Student: The target is a DUF4362 domain-containing protein from Bacillales: MKKGFLLILLAIFLSACNPVKDSDLVIEQEEIITNSEKFEAFIENLNNGKEDKIRIVRRTTEGDPIFDTLDYNGENITYTHDNSHDKYADSSKGTQSGTCENIDNEQSENERIYRLSGCSSEIGKYFELEVSD

The starting minibinder is: QPPRFRMSRVRVAPIDPEDLAAARAIRALVNEFYRRNPDRFNPPVRPGSRERPDGIEPFFLVLEANADALAADLRADGVEVEVEPR

Predicted complex (target, then binder):
């Protein structure tokens, strides 16, 4: 029957159009909805001096992915912001990186807000992640 | 440690999720704000969206120091926005 062929075509088509990986932490509606346990693990590893790396994905209103990578090497965090897939980004389009010393957090009402600290570059000032209680 | 930078969310009234022209027009206005204000820190624009009962709510995470000025520019062009401190 032709139904199995149609399903295979649909799956292939969707995969080819999606640069987001299964390992990514996906944020939708300001909540980590995919692989959220990896963020908690990253914070624990950071606090224990253990290497870890995660990539966090947000989508624009137009559906384009934007990637934030946190790469802890046991000493510093390399933060990379990648908006190269954002079709409507301006002259700042591309990847930008900086090193930071830590991730701090602050409780505000029903959410905990994580920010980079001790950063060598202005780009680190723009990392912010909200986690609901 | 130095004080952390604070971000604000500039939220736009919900639009039809299929109205890509509206989404593009809003992005163009945000890009124009930073182009016209080169003395402000001009990071990559940090756009996002949230599903609402009446459509998709675009938003932009910006430095708190820039949020009111951006909102004023958007309102001057007829965009309905709210500034949400974080």
């Amino acid at each position: 029957m032709k139904k199995g062929f149609l399903l295979i075509l649909l799956a292939i088509f969707l995969s080819a159009c999606n640069p987001v990986k299964d390992s990514d932490l996906v944020i939708e509606q300001e909540e980590i909805i995919t692989n959220s346990e990896k963020f908690e693990a990253f914070i624990e590893n950071l606090n224990n001096g253990k290497e870890d790396k995660i990539r966090i994905v947000r989508r624009t209103t137009e559906g384009d992915p934007i990637f934030d990578t946190l790469d802890y090497n046991g000493e510093n965090i390399t933060y990379t912001h990648d908006n190269s897939h954002d079709k409507y980004a301006d002259s700042s389009k591309g990847t930008q990186s900086g090193t930071c010393e830590n991730i701090d957090n602050e409780q505000s009402e029903n959410e905990r807000i994580y920010r980079l600290s001790g950063c060598s570059s202005e780009i680190g000032k723009y990392f912010e992640l909200e986690v609901s209680d | 440690q130095p004080p952390r930078f604070r971000m604000s969310r500039v939220r736009v009234a919900p639009i039809d999720p299929e109205d890509l022209a509206a989404a593009r027009a809003i992005r163009a206005l945000v890009n124009e704000f930073y182009r016209r204000n080169p003395d402000r820190f001009n990071p990559p624009v940090r756009p996002g969206s949230r599903e609402r009962p009446d459509g998709i709510e675009p938003f932009f995470l910006v430095l708190e120091a820039n949020a009111d000025a951006l909102a004023a520019d958007l309102r001057a062009d007829g965009v309905e926005v709210e500034v949400e401190p974080r």

Every structure and outcome here is computed, not measured.

In the first round, binder Ser49 rests against target Thr61, which binder Ile56 only grazes. Would p.Ser49Lys with p.Ile56Val strengthen the grip?

Tutor: No, predicted binding stays roughly where it was. Lys49 adds a hydrogen bond to the target's Thr60 backbone without evident benefit, and Val56 remains peripheral. The starting design stays the incumbent, our best so far.

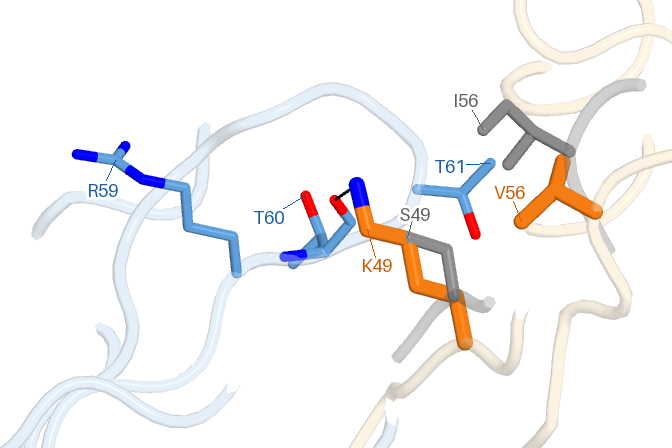
p.Ser49Lys and p.Ile56Val near target Thr60 and Thr61, with old side chains gray, new ones orange and target residues blue. Only one of the repeated predictions is pictured each time, with dashes for its possible hydrogen bonds; the discussion ignores those that don't recur across predictions.

Student: The binder's helical Asn31 hydrogen-bonds to the target's Tyr88 backbone and touches Asp90. How does p.Asn31Arg change binding?

Tutor: It leaves modelled binding about as is. Arg31 bonds to the target's Lys87 backbone instead, perhaps an even trade.

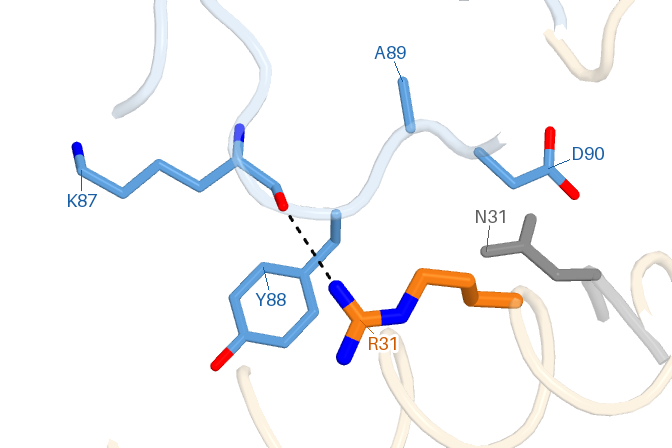
p.Asn31Arg beside target Lys87, Tyr88 and Asp90.

Student: On that helix, Arg27 forms salt bridges with target Glu62 and Asp86, lies against Tyr88 and bonds to its backbone. Is p.Arg27Gln an improvement?

Tutor: No, a large predicted step backward. No reliable bound arrangement emerges, probably because neutral glutamine cannot pair with those acids.

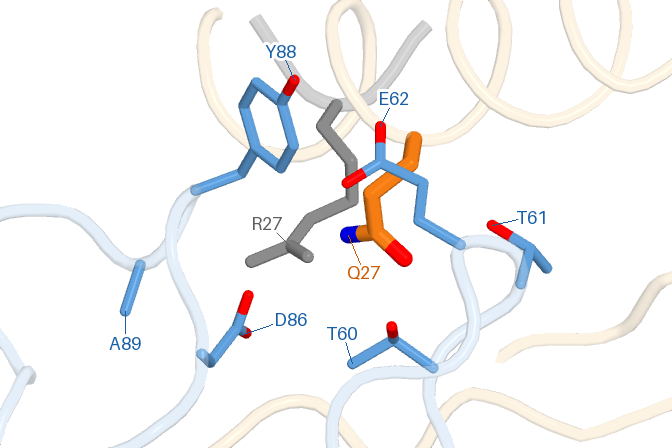
p.Arg27Gln with target Glu62, Asp86 and Tyr88.

Student: Binder Phe41 touches target Glu122, Arg46 pairs with Asp68 and bonds to Tyr126's backbone, Ser49 meets Thr61, and Phe59 meets Glu30. Do p.Phe41Arg, p.Arg46Phe, p.Ser49Gly and p.Phe59Trp together gain or lose affinity?

Tutor: Likely neither. Arg41 pairs with target Asp90 and Phe46 settles against Arg58, His81 and Tyr126, while Gly49 and Trp59 hardly reach the target. Gains and losses may cancel.

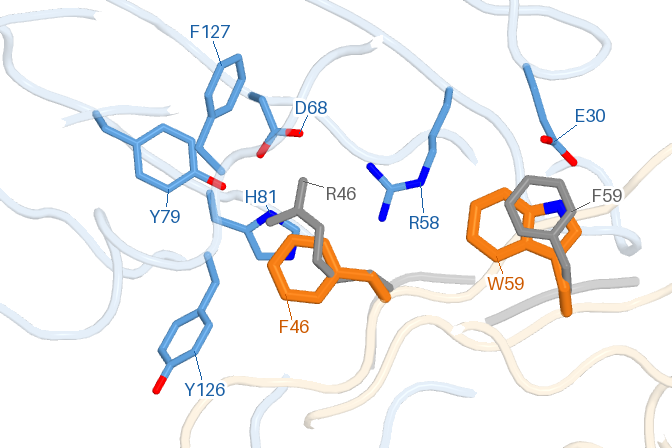
p.Arg46Phe and p.Phe59Trp among target Glu30, Arg58, His81 and Tyr126.

Student: Binder Leu63 leans on target Tyr126, and Ser49 on Thr61. Would p.Ser49Gly with p.Leu63Pro tighten the grip?

Tutor: No, computed binding is about level. Pro63 still meets Tyr126, and Ser49's side chain seems dispensable.

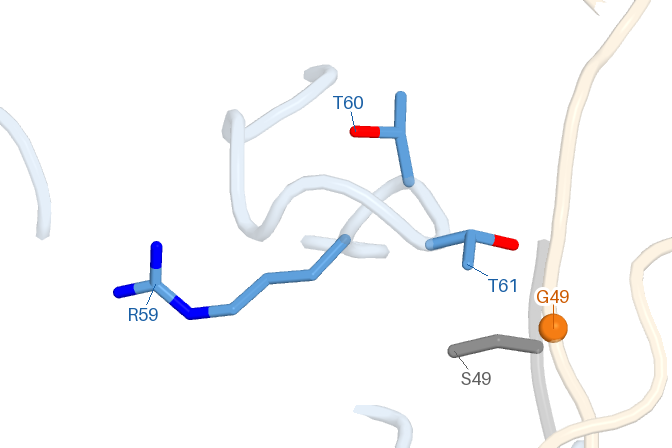
p.Ser49Gly near target Arg59, Thr60 and Thr61.

Student: Met7, on the binder's first strand, also lies against target Tyr126. What does p.Met7Gln do?

Tutor: It boosts predicted binding, giving a new incumbent. Gln7 keeps that contact and hydrogen-bonds to Tyr126's backbone, which methionine's side chain cannot. Binder Phe5 also reaches Tyr126, and both changes may help.

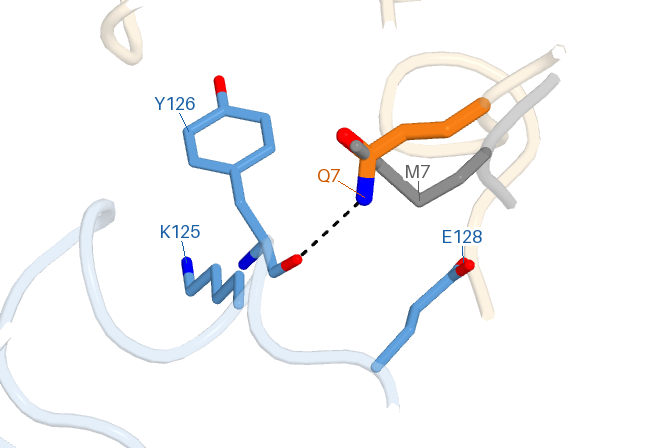
p.Met7Gln beside target Lys125, Tyr126 and Glu128.

Student: Binder Arg4 now sits near the target's positive Lys125, while Arg46 engages Asp68 and Tyr79. Does p.Arg4Tyr with p.Arg46Phe improve on the incumbent?

Tutor: Yes, a predicted improvement, and both carry forward. Tyr4 lies against target Arg115, and Phe46 against His81 and Tyr126. Relieved charge repulsion may contribute, but neither replacement is isolated.

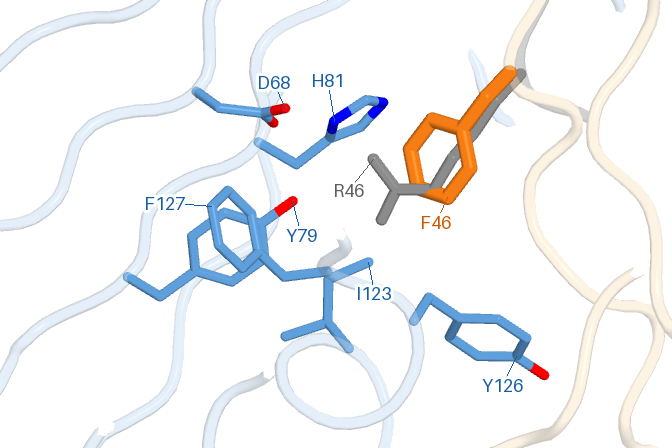
p.Arg46Phe among target Asp68, Tyr79, His81 and Tyr126.

Student: Binder Phe5 covers target Glu122, Lys125 and Tyr126, and Phe46 meets His81 and Tyr126. How do you assess p.Phe5Val with p.Phe46Arg?

Tutor: Likely to lose affinity. Val5 keeps a backbone bond to Lys125 but packs only against Tyr126. Arg46 bonds to Tyr126's backbone yet approaches the target's positive Arg58. Either the reduced packing or the repulsion could be responsible.

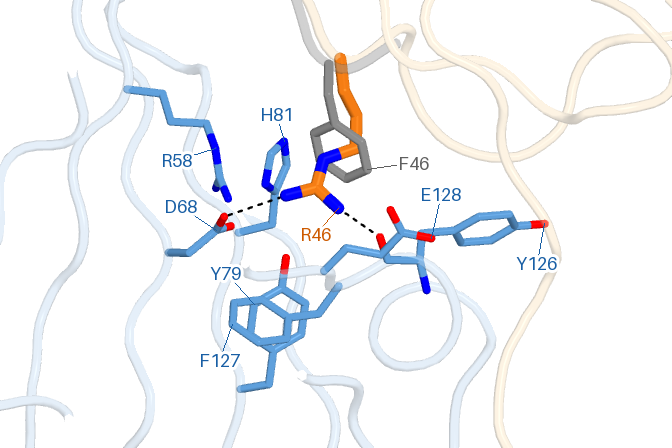
p.Phe46Arg near target Arg58, His81 and Tyr126.

Student: Binder Arg27 still engages target Glu62, Asp86 and Tyr88. Would p.Arg27Lys strengthen the hold?

Tutor: No, it weakens the modelled grip. Lys27 retains Asp86 and the Tyr88 packing but loses Glu62 and the backbone bond. Charge alone seems insufficient: arginine's broad, forked tip can serve several partners at once.

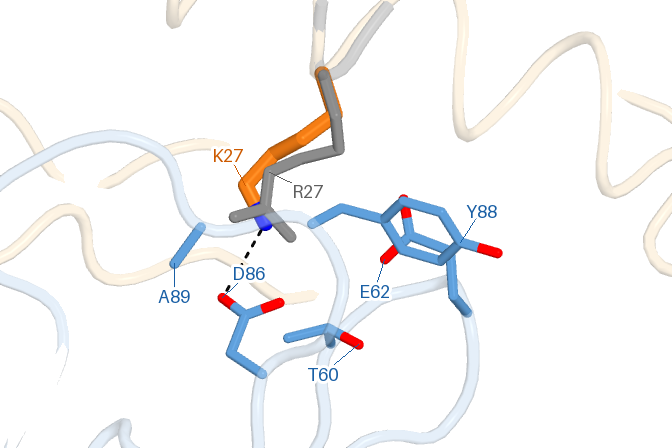
p.Arg27Lys with target Glu62, Asp86 and Tyr88.

Student: Ile56, on the binder's third strand, now rests on target Thr61. How does p.Ile56Leu affect binding?

Tutor: Predicted binding is essentially unchanged. Leu56 merely brushes Thr61, suggesting this contact matters little.

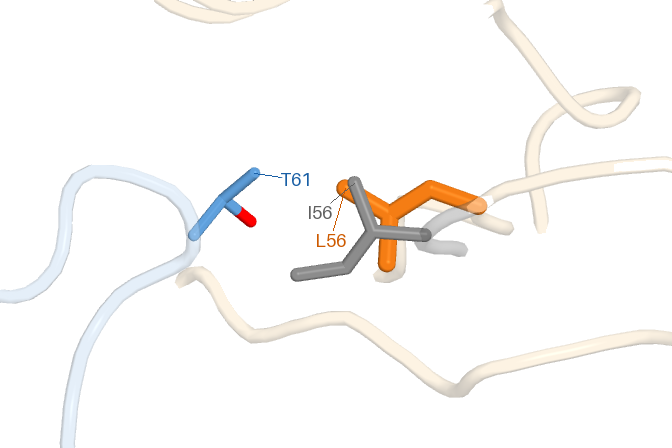
p.Ile56Leu beside target Thr61.

Student: Binder Phe5 covers the target helix around Lys125, Ala23 meets Thr61 and Glu62, Arg50 engages Gln29 and Glu30, and Phe59 touches Glu30. Are p.Phe5Arg, p.Ala23Glu, p.Arg50Tyr and p.Phe59Trp together an improvement?

Tutor: No, a large computed setback, with no trustworthy docking. Arg5 would face Lys125 and Glu23 would face Glu62, so repulsion is plausible, though no single cause can be assigned.

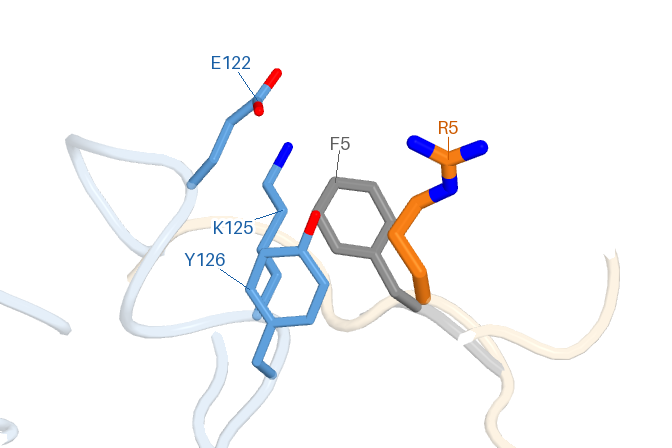
p.Phe5Arg, with the variant laid onto the earlier design's pose, near target Glu122, Lys125 and Tyr126.

Student: Binder Phe5 holds that same helix, Arg11 pairs with target Glu30, Phe59 touches Glu30, and Ile15 skims Thr61. Do p.Phe5Met, p.Arg11Gln, p.Ile15Val and p.Phe59Asp gain or lose affinity?

Tutor: They likely lose a great deal. Met5 keeps Lys125 and Tyr126 but not Glu122, Gln11 and Val15 make no lasting contact, and Asp59 sits near Glu30. Removing a positive charge and adding a negative one beside that acid may be costly.

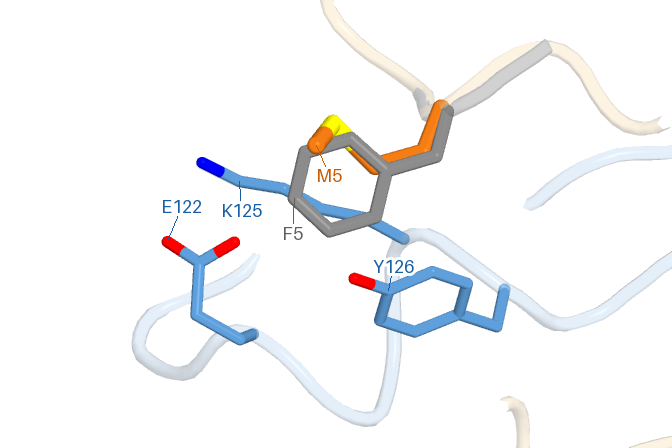
p.Phe5Met beside target Glu122, Lys125 and Tyr126.

Student: Binder Asp39 has no stable contact, Pro44 meets target Ile123 and Tyr126, Phe46 meets His81 and Tyr126, and Glu51 meets Gln29. Would p.Asp39Glu, p.Pro44Ile, p.Phe46Arg and p.Glu51Lys strengthen the grip?

Tutor: Yes, predicted binding strengthens, and all four enter the incumbent. Ile44 packs against His81 and Tyr126, Arg46 regains Asp68 and Tyr79, Lys51 keeps Gln29, and Glu39 stays free. Binder Pro43 gains a backbone bond to target Gln96, so better seating of this loop may help. Credit cannot be divided, but Arg46 is evidently tolerable near Arg58.

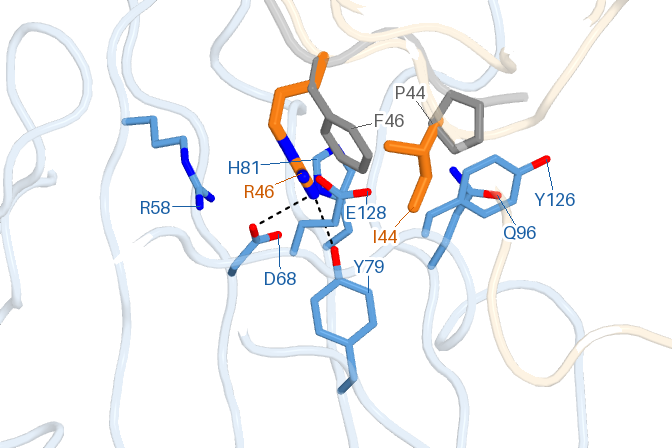
p.Phe46Arg and p.Pro44Ile among target Arg58, Asp68, Tyr79, His81 and Tyr126.

Student: Binder Pro3 grazes target Leu116 and Lys125, Gln7 bonds to Tyr126 and Glu128, Arg27 bridges Glu62 and Asp86, and Asn31 bonds to Tyr88. What do p.Pro3Glu, p.Gln7Asn, p.Arg27His and p.Asn31His do?

Tutor: They sharply erode modelled binding. His27 forms neither salt bridge, shorter Asn7 loses Tyr126, and Glu3 nears target Asp104, although His31 keeps its bond. Losing Arg27 is a likely contributor, given the earlier replacements there.

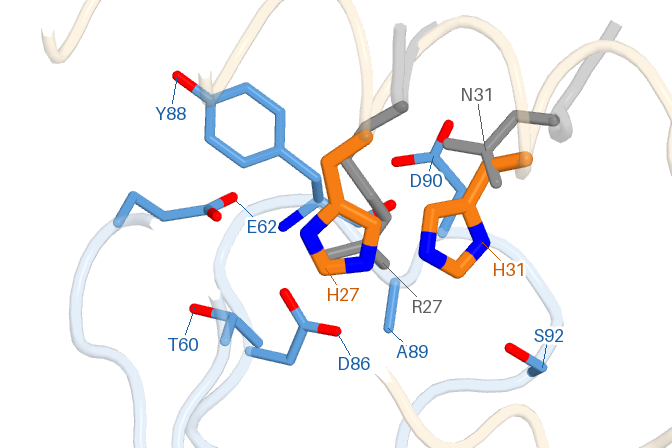
p.Arg27His and p.Asn31His near target Glu62, Asp86 and Tyr88.

Student: The binder's loop residue Asn42 rests against target Tyr126. Is p.Asn42Ser an improvement?

Tutor: Yes, the prediction improves, making this the incumbent. Ser42 hydrogen-bonds to Tyr126, perhaps because its small hydroxyl side chain fits closely there. Binder Arg46 also switches from target Asp68 to Glu30.

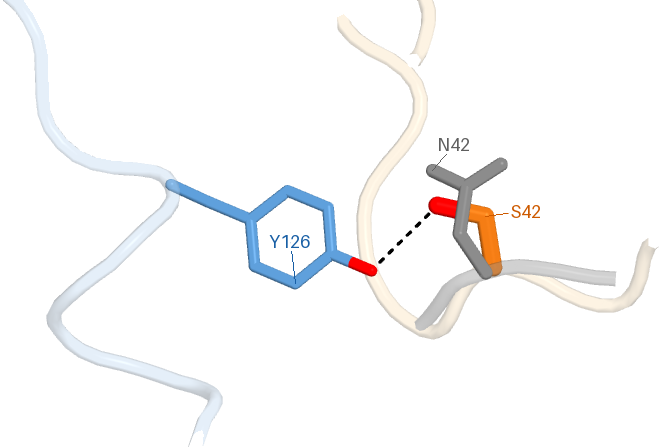
p.Asn42Ser beside target Tyr126.

Student: Binder Ile44 sits against target His81 and Tyr126, while Ser49 skims Gln29, Glu30 and Thr61. How do you assess p.Ile44Gln with p.Ser49Gly?

Tutor: Likely to lose much affinity. Gln44 keeps its packing and bonds to target Tyr79, but binder Ser42 and Pro43 lose their hydrogen bonds. Since Gly49 appeared in two neutral rounds, I suspect polar Gln44 unsettles the loop.

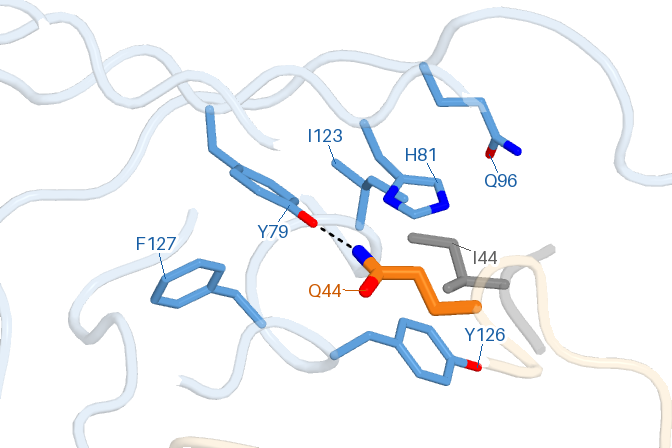
p.Ile44Gln among target Tyr79, His81, Ile123 and Tyr126.

Student: Binder Pro43 nestles against target Ile123 and Tyr126, its backbone bonded to Gln96. Would p.Pro43Asn strengthen the grip?

Tutor: No, the predicted grip is far weaker. Asn43 makes no persistent contact, and binder Ser42 loses its bond to Tyr126. Proline's ring probably both supplies nonpolar packing and shapes the loop.

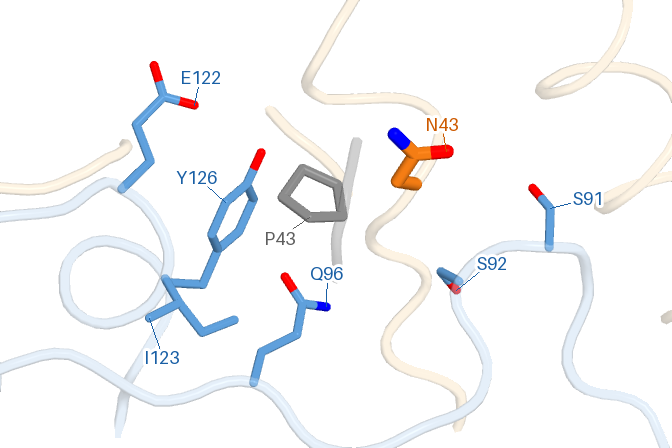
p.Pro43Asn near target Gln96, Ile123 and Tyr126.

Student: Which design is best overall?

Tutor: The one carrying p.Arg4Tyr, p.Met7Gln, p.Asp39Glu, p.Asn42Ser, p.Pro44Ile and p.Glu51Lys, with Arg46 restored. It is predicted to bind far better than the start: QPPYFRQSRVRVAPIDPEDLAAARAIRALVNEFYRRNPERFSPIVRPGSRKRPDGIEPFFLVLEANADALAADLRADGVEVEVEPR

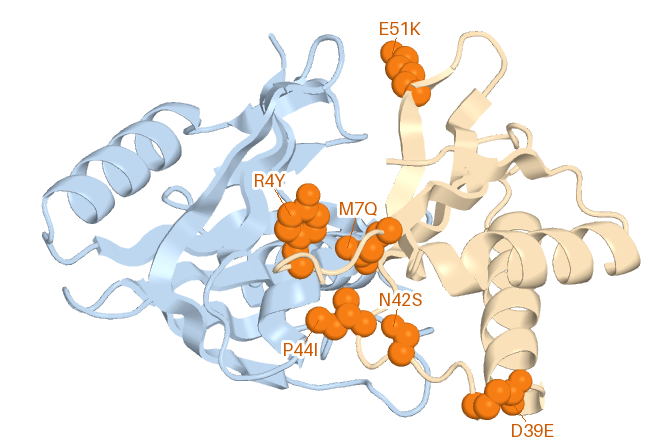
The whole final complex, target pale blue and binder pale orange, with side chains that differ from the start as orange spheres.

Student: What does this target want from a binder?

Tutor: The predictions favor two anchors. One is binder Arg27, spanning target Glu62, Asp86 and Tyr88, where even lysine falls short. The other surrounds target Tyr126, with hydrogen bonds from binder Gln7 and Ser42 and packing from Pro43. Aromatic Phe5 and nonpolar Ile44 also appear to suit that patch, though they change only alongside other replacements.

Binder positions 49 and 56 look tolerant, and 46 accepts arginine or phenylalanine depending on context. The models argue against disturbing the loop around Pro43 and, more tentatively, against placing acids near target Glu30 or Glu62, or positive charges near Lys125.